# Mutating an antibody Fv against a DUF5071 protein

The target was the DUF5071 domain-containing protein from Brevibacillus reuszeri.

Target sequence: MNETIEKLITIQDDYLHLLIQPQDKPYWDNAARVLARMDARRLEHHIPALLLWLQDMNWPGADTIARLLRTFGKPIIAPIQQILQDKDGTWIYWILSEVVKEWPFELVLQIKDELISLANCRLEEGIKEIVQEILQRHRLE

Starting Fv, numbered sequentially along each chain: VH: QVQLKQSDAELVKPGASVKISCKASGYISFLYPTHWVKQKPEQGLDWIGYIQPWLGEEKYNEKFKDKVTLTADKSSSTASMHLNSLTSEDSAVYFCKRPGRPSDYWGQGTTLTVSS VL: DILMTQSHKFMSTSVGDRVSITCKASQDIGEFVAWYQQKPGRSPKVLIYSAKKRYTGVPDRFTGSGSGTDFTLTISNVQSEDLTDYFCQQDYKFPFTFGVGTKLELK

Predicted starting complex, target first:
Amino acid sequence: MNETIEKLITIQDDYLHLLIQPQDKPYWDNAARVLARMDARRLEHHIPALLLWLQDMNWPGADTIARLLRTFGKPIIAPIQQILQDKDGTWIYWILSEVVKEWPFELVLQIKDELISLANCRLEEGIKEIVQEILQRHRLE
Amino acid sequence: QVQLKQSDAELVKPGASVKISCKASGYISFLYPTHWVKQKPEQGLDWIGYIQPWLGEEKYNEKFKDKVTLTADKSSSTASMHLNSLTSEDSAVYFCKRPGRPSDYWGQGTTLTVSS
Amino acid sequence: DILMTQSHKFMSTSVGDRVSITCKASQDIGEFVAWYQQKPGRSPKVLIYSAKKRYTGVPDRFTGSGSGTDFTLTISNVQSEDLTDYFCQQDYKFPFTFGVGTKLELK
Repeated sequence: MNETIEKLITIQDDYLHLLIQPQDKPYWDNAARVLARMDARRLEHHIPALLLWLQDMNWPGADTIARLLRTFGKPIIAPIQQILQDKDGTWIYWILSEVVKEWPFELVLQIKDELISLANCRLEEGIKEIVQEILQRHRLE
Repeated sequence: QVQLKQSDAELVKPGASVKISCKASGYISFLYPTHWVKQKPEQGLDWIGYIQPWLGEEKYNEKFKDKVTLTADKSSSTASMHLNSLTSEDSAVYFCKRPGRPSDYWGQGTTLTVSS
Repeated sequence: DILMTQSHKFMSTSVGDRVSITCKASQDIGEFVAWYQQKPGRSPKVLIYSAKKRYTGVPDRFTGSGSGTDFTLTISNVQSEDLTDYFCQQDYKFPFTFGVGTKLELK
């Protein structure tokens, strides 16, 4: 309900975690919409939890959270660098395709070394292709 | 490849405590939740809880909250379940698992026998 | 807690048959149901998620259906290795709960 969403935007920062993948999945879409309307600076300490929402892009609200994650700038760099160290490529693929692929040059540059490393590693073929696309788009090859 | 290897079977006396470990390979376990499940012979499965180390989160099924403590160690890639004040009702096979799509990964199980 | 009921603890079948295993939730849980197979002495193996979707590597003879409260796992052309235990599970809300299982046996 839109009126409920407007009230939840004003929730105190100590309670923000209650909107991130709330206990009952039917509420995930609306919770994601509330979070996406907030000032991203309020959510900086919750970036890891928001990134975990993208472990399955079929989850309710995942598309909305992906759009929100594209807006964070530098605070998202360290959490994403941790994910890119993983040996299981499934989550890496979603992070690259849904978030990093939409980044401006300035952010992509900050993870250039991780991207080059992924282009040379023996993870899924889909990862190598999307990394090469990102590097080529920004002339970092 | 993702794998979860659990500690060996345990035979313990009532009143004791035990720690069941779950060592992960093929992924960075600190970034993922690890769930724990109890299975008694010829019975269904009971979900115990999960630990999500990256978020510092733990969630327990109410029926296990006073019995179980979940921990995770980043350096060893090991999640552990500590059970206290053991009784014969705790005798079961315990599984760790990492949920996920397209795949769900389970440890091989750890048999706990509580006997006097 | 959401109760997941499998009405048949045992079902008899023959190799080559088609069998349907049912599961009923105590409330509407949409499609937030998974189906597991468990062979003796082994850990459970997920077959179906979101009521209808097969996990990678699961044979096409396994089909999930249903929504709301009534769910079905159908095994077409039953193979001898399919004669084992099957559990449904809801992942709609905590605590996650399982059906008690249905053992598929040779007739």

Every structure and outcome here was predicted by computer, and none was checked by experiment.

Trial 1. Heavy-chain Trp54→Thr + light-chain Phe32→Asp, placed in the starting design, shifted predicted binding very unfavorably. Trp54 had lain against target Pro48, Leu52, Pro79, Ile83 and Trp91 and hydrogen-bonded to Gln82, while Phe32 had covered target Lys25 and Pro60. No reliable pose emerged, plausibly because two small polar side chains could not replace so much nonpolar surface.

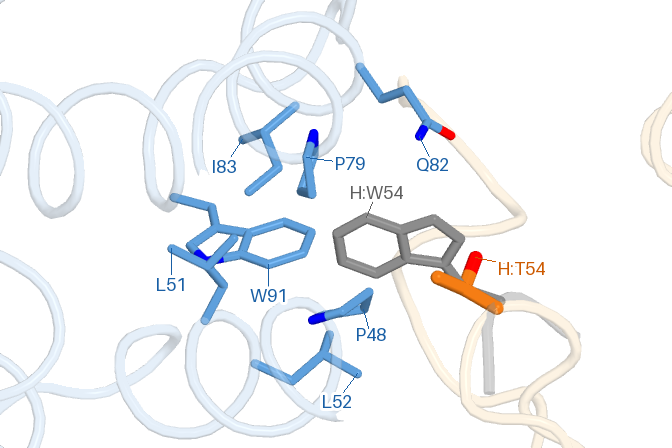
Heavy-chain Trp54→Thr on the earlier pose, with the old side chain gray, the new one orange, and target Pro48, Leu51, Leu52, Pro79, Gln82, Ile83 and Trp91 blue. Dashes in these pictures mark polar contacts in a single prediction; only those that persist from model to model count as bonds in the text.

Trial 2. With heavy-chain Tyr27→Phe + light-chain Phe32→Ile, we saw much looser predicted binding. Tyr27 had only grazed target Asp86, Lys87 and Asp88. Branched isoleucine may have covered target Lys25 and Pro60 less well than a flat ring, but the pose was uncertain and neither mutation was isolated.

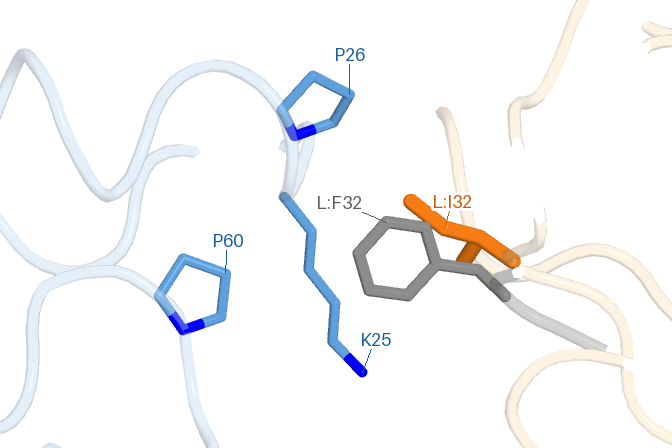
Light-chain Phe32→Ile with target Lys25, Pro26 and Pro60.

Trial 3. The modelled interface for heavy-chain Ile28→Leu + Tyr32→Glu was far worse than that of the incumbent, still the starting design. Ile28 had touched target Gln85 and Asp86, while Tyr32 had met target Gln55 and Trp91 and hydrogen-bonded to Asp86. The new contacts were unresolved, but glutamate beside that aspartate would invite repulsion.

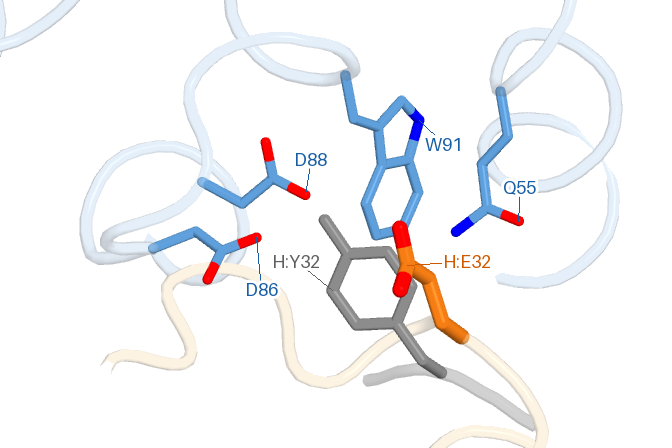
Heavy-chain Tyr32→Glu on the earlier pose, with target Gln55, Asp86, Asp88 and Trp91.

Trial 4. Heavy-chain Tyr27→Arg + Leu55→Tyr, placed in the incumbent, moved predicted binding sharply for the worse. Leu55 had nestled against target Pro48, Ala49 and Leu52, a nonpolar helical patch. Tyrosine may have been too bulky there, though without a dependable pose we could not discount the arginine.

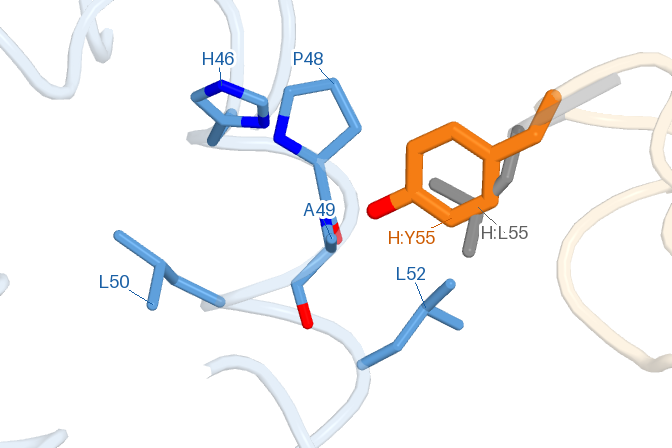
Heavy-chain Leu55→Tyr on the earlier pose, with target His46, Pro48, Ala49, Leu50 and Leu52.

Trial 5. When heavy-chain Arg98→Trp + Arg101→Leu went in, computed binding became far looser. The arginines had formed salt bridges with target Asp88 and Asp56, respectively, and the variant found no convincing placement. Losing both bridges probably outweighed any relief of repulsion between Arg101 and target Lys25.

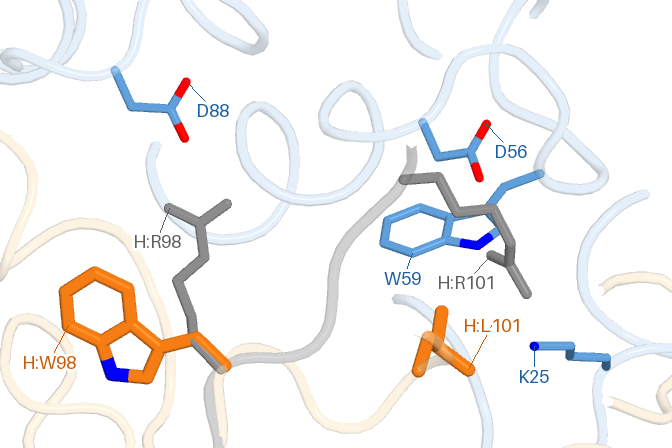
Heavy-chain Arg98→Trp + Arg101→Leu on the earlier pose, with target Lys25, Asp56, Trp59 and Asp88.

Trial 6. For heavy-chain Gly26→Arg + light-chain Tyr92→Phe, the predicted interface fell far below the incumbent's. Gly26 had brushed target Lys87 and Asp88, and Tyr92 had rested on target Pro26. Phenylalanine retained the ring, so these contacts did not readily explain why the pose became uncertain.

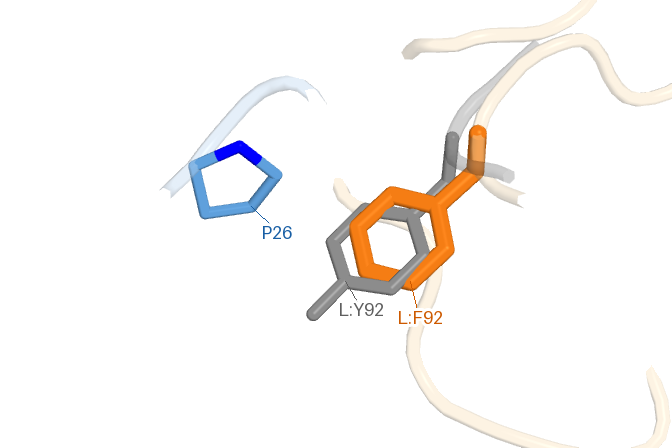
Light-chain Tyr92→Phe with target Pro26.

Trial 7. Heavy-chain Gly26→Arg + Leu55→Glu shifted the incumbent's expected binding very unfavorably. No trustworthy pose remained. Glutamate would bring a charge to nonpolar target Pro48, Ala49 and Leu52, but Arg26 had now appeared in two losses, so either mutation could have been costly.

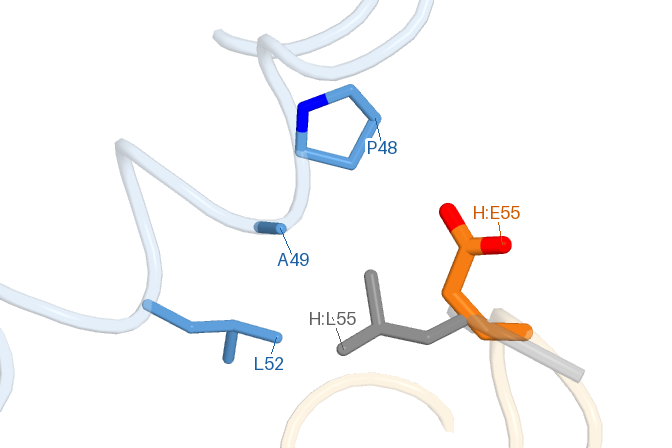
Heavy-chain Leu55→Glu on the earlier pose, with target Pro48, Ala49 and Leu52.

Trial 8. With light-chain Tyr92→Asn + Lys93→Ser, we saw tighter predicted binding. Asn92 kept the contact with target Pro26 and added a backbone-to-backbone hydrogen bond with target Lys25. Ser93 hydrogen-bonded to target Asp24, which lysine had merely leaned on, and light-chain Phe94 gained a backbone hydrogen bond to target Gln23. Smaller side chains may have let the two loops settle together. Both mutations were carried forward in the new incumbent.

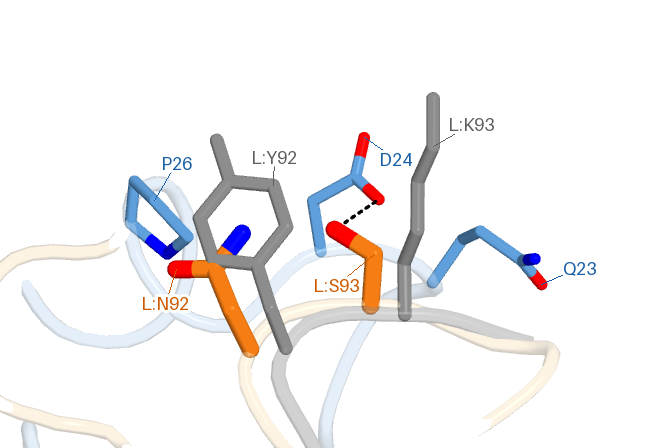
Light-chain Tyr92→Asn + Lys93→Ser with target Gln23, Asp24 and Pro26.

Trial 9. The computed interface for heavy-chain Pro102→Ser + light-chain Lys53→Arg was far worse than the new incumbent's. Pro102 had skimmed target Thr90, and Lys53 had hydrogen-bonded to target Asn58. The variant could not be placed reliably; perhaps proline had braced its loop, or arginine fitted poorly.

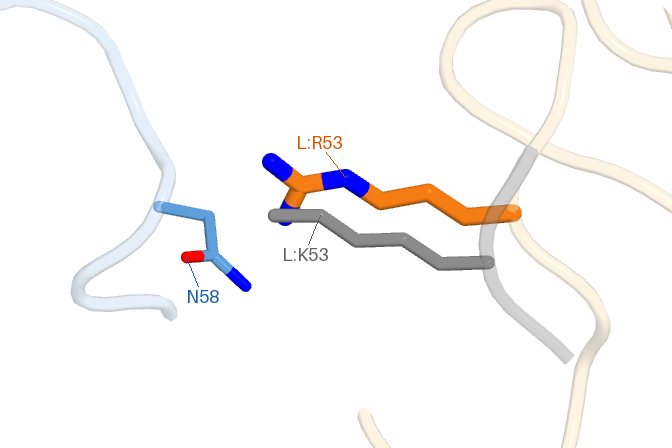
Light-chain Lys53→Arg with target Asn58.

Trial 10. Heavy-chain Gln52→Trp + light-chain Asn92→Tyr, put into the incumbent, greatly weakened predicted binding. Gln52 had touched target Leu52, and Asn92 had made the backbone bond with target Lys25. Crowding by tryptophan or loss of that bond could have contributed, but there was no clear pose to tell us.

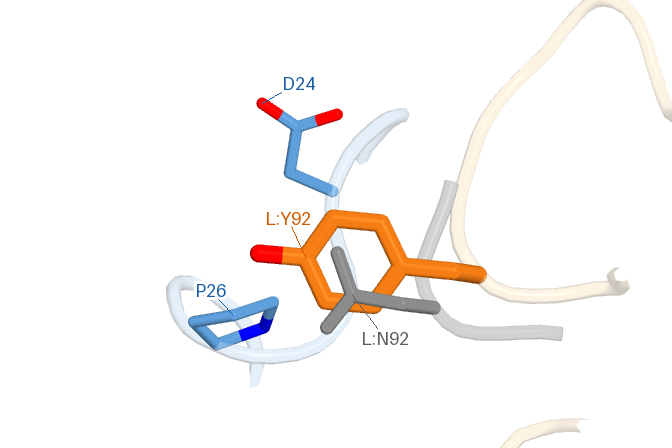
Light-chain Asn92→Tyr with target Asp24 and Pro26.

Trial 11. When heavy-chain Ile28→Leu + light-chain Phe32→Trp went in, modelled binding tightened. Leu28 preserved the contacts with target Gln85 and Asp86, including the backbone hydrogen bond to Asp86, and Trp32 still covered target Lys25 and Pro60. Backbone hydrogen bonds from heavy-chain Arg101 to target Thr90 and light-chain Phe94 to target Gln23 disappeared. The contacts alone did not explain the gain, though the broader ring may have packed better. Both mutations joined the incumbent, and leucine's presence here cast suspicion on the glutamate in trial 3.

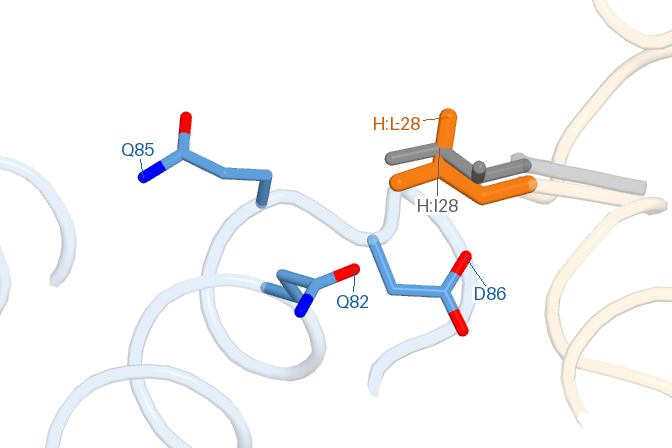
Heavy-chain Ile28→Leu with target Gln82, Gln85 and Asp86.

Trial 12. For heavy-chain Pro53→Gln + Leu55→Phe, the predicted interface was much poorer than the incumbent's. Position 53 made no lasting contact before or after. The pose moved: Phe55 kept target Ala49 but traded Pro48 and Leu52 for His17, Ile20 and His46, while heavy-chain Leu28 lost its bond to target Asp86. Either the larger ring or a loop reshaped without proline could have displaced the binder.

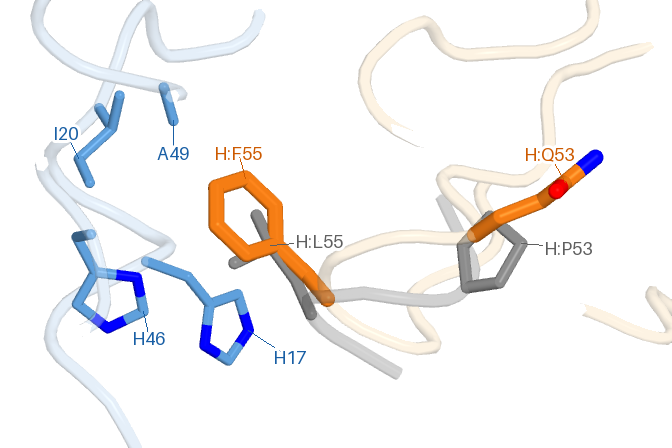
Heavy-chain Pro53→Gln + Leu55→Phe, the old binder overlaid on the new pose, with target His17, Ile20, His46 and Ala49.

Trial 13. Heavy-chain Leu31→Ile + Trp54→Tyr, placed in the incumbent, shifted computed binding very unfavorably. Position 31 moved from target Trp91 to Leu52. Tyr54 met target Pro48 and Ala49 and hydrogen-bonded to the His45 backbone, giving up most of tryptophan's contacts as the binder slid. An aromatic ring alone may not have sufficed there, although isoleucine could have shared the blame.

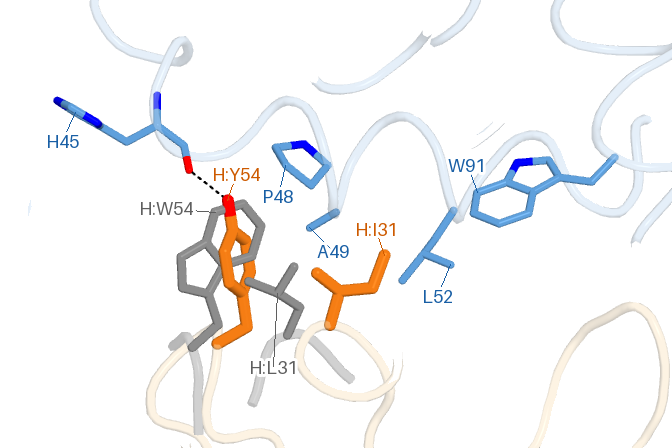
Heavy-chain Leu31→Ile + Trp54→Tyr, the old binder overlaid on the new pose, with target His45, Pro48, Ala49, Leu52 and Trp91.

Trial 14. With heavy-chain Tyr27→Asn + Leu55→Asp, we saw far looser predicted binding. In an altered pose, Asn27 just reached target Gln82, Asp55 had no stable partner, and heavy-chain Leu28 lost its bond to target Asp86. Aspartate presumably preferred water to the nonpolar patch that Leu55 had covered.

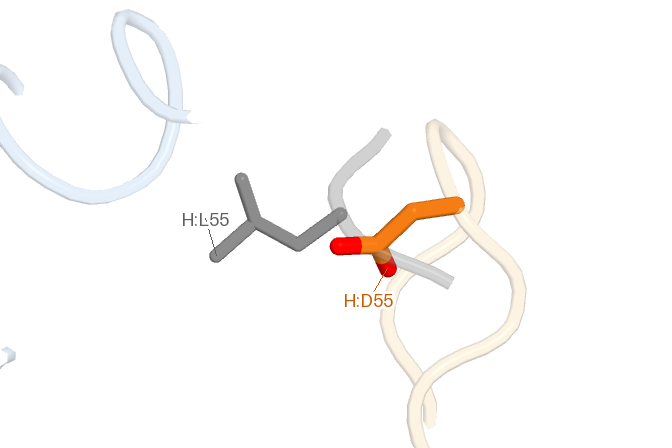
Heavy-chain Leu55→Asp, the old binder overlaid on the new pose, with no target residue near enough to draw.

Trial 15. The modelled interface for heavy-chain Tyr32→Pro + Pro102→Ala was far worse than the incumbent's. Neither new residue held a contact, so position 32's grip on target Gln55, Asp86 and Trp91 was gone. The binder shifted, and heavy-chain Leu31 also left target Trp91. Adding one proline and removing another may have reshaped both loops.

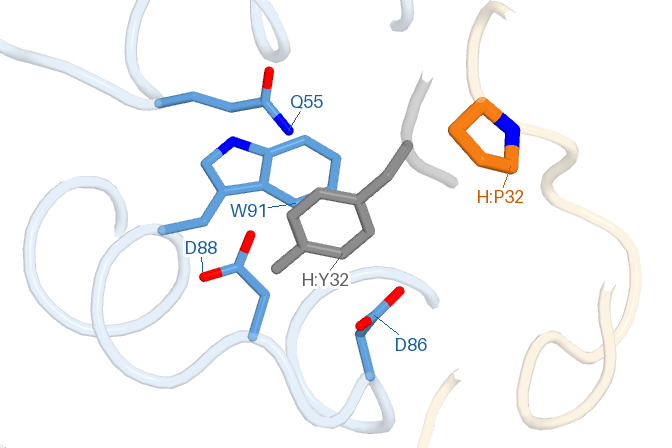
Heavy-chain Tyr32→Pro with target Gln55, Asp86, Asp88 and Trp91.

Trial 16. Heavy-chain Leu55→Arg + light-chain Phe94→Ala, put into the incumbent, sharply worsened expected binding. Arg55 kept target Ala49 and Leu52 but left Pro48, reaching Ile20 and hydrogen-bonding to its backbone. Ala94 exchanged packing on target Gln23 for a backbone hydrogen bond, and heavy-chain Trp54 stopped packing against target Gln82. The new bonds apparently did not repay the lost packing.

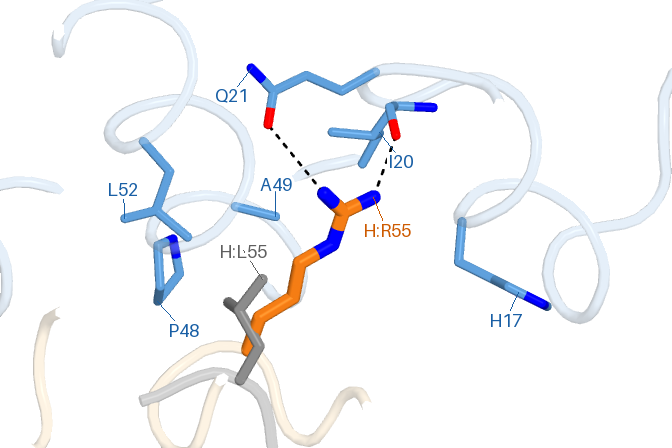
Heavy-chain Leu55→Arg with target His17, Ile20, Gln21, Pro48, Ala49 and Leu52.

The best design came from trial 11 and carried heavy-chain Ile28→Leu with light-chain Phe32→Trp + Tyr92→Asn + Lys93→Ser. Its predicted binding was far better than the starting design's, and its interface was modelled with confidence.

Final sequence: VH: QVQLKQSDAELVKPGASVKISCKASGYLSFLYPTHWVKQKPEQGLDWIGYIQPWLGEEKYNEKFKDKVTLTADKSSSTASMHLNSLTSEDSAVYFCKRPGRPSDYWGQGTTLTVSS VL: DILMTQSHKFMSTSVGDRVSITCKASQDIGEWVAWYQQKPGRSPKVLIYSAKKRYTGVPDRFTGSGSGTDFTLTISNVQSEDLTDYFCQQDNSFPFTFGVGTKLELK

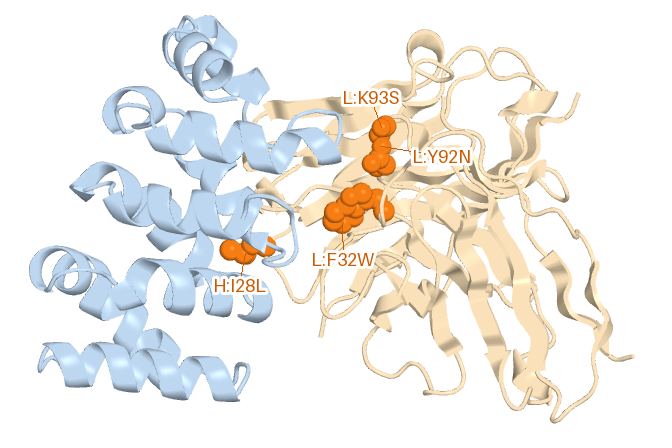
The final complex, with the target pale blue, the binder pale orange and the side chains that differ from the start as orange spheres.

So what did this target want? Because mutations came in pairs, each single-position preference remained an inference. On the heavy chain, the predictions favored Trp54 and Leu55 against the target's nonpolar helical surface, Leu31 and Tyr32 against target Trp91, and hydrogen bonds to target Asp86 from Tyr32 and the backbone of an aliphatic residue at 28. They also favored positive charges at 98 and 101, opposite target Asp88 and Asp56.

On the light chain, they favored a broad aromatic at 32 over target Lys25 and Pro60, and small polar residues at 92 and 93 along target Asp24 to Pro26. Light-chain Asp91, never varied, supplied a salt bridge to target Lys25. The changes to avoid, by these predictions, were charged or aromatic residues at heavy-chain 55, smaller ones at heavy-chain 54, arginine at heavy-chain 26, removal of both salt-bridging arginines, and loss of the aromatic ring at position 32 of either chain.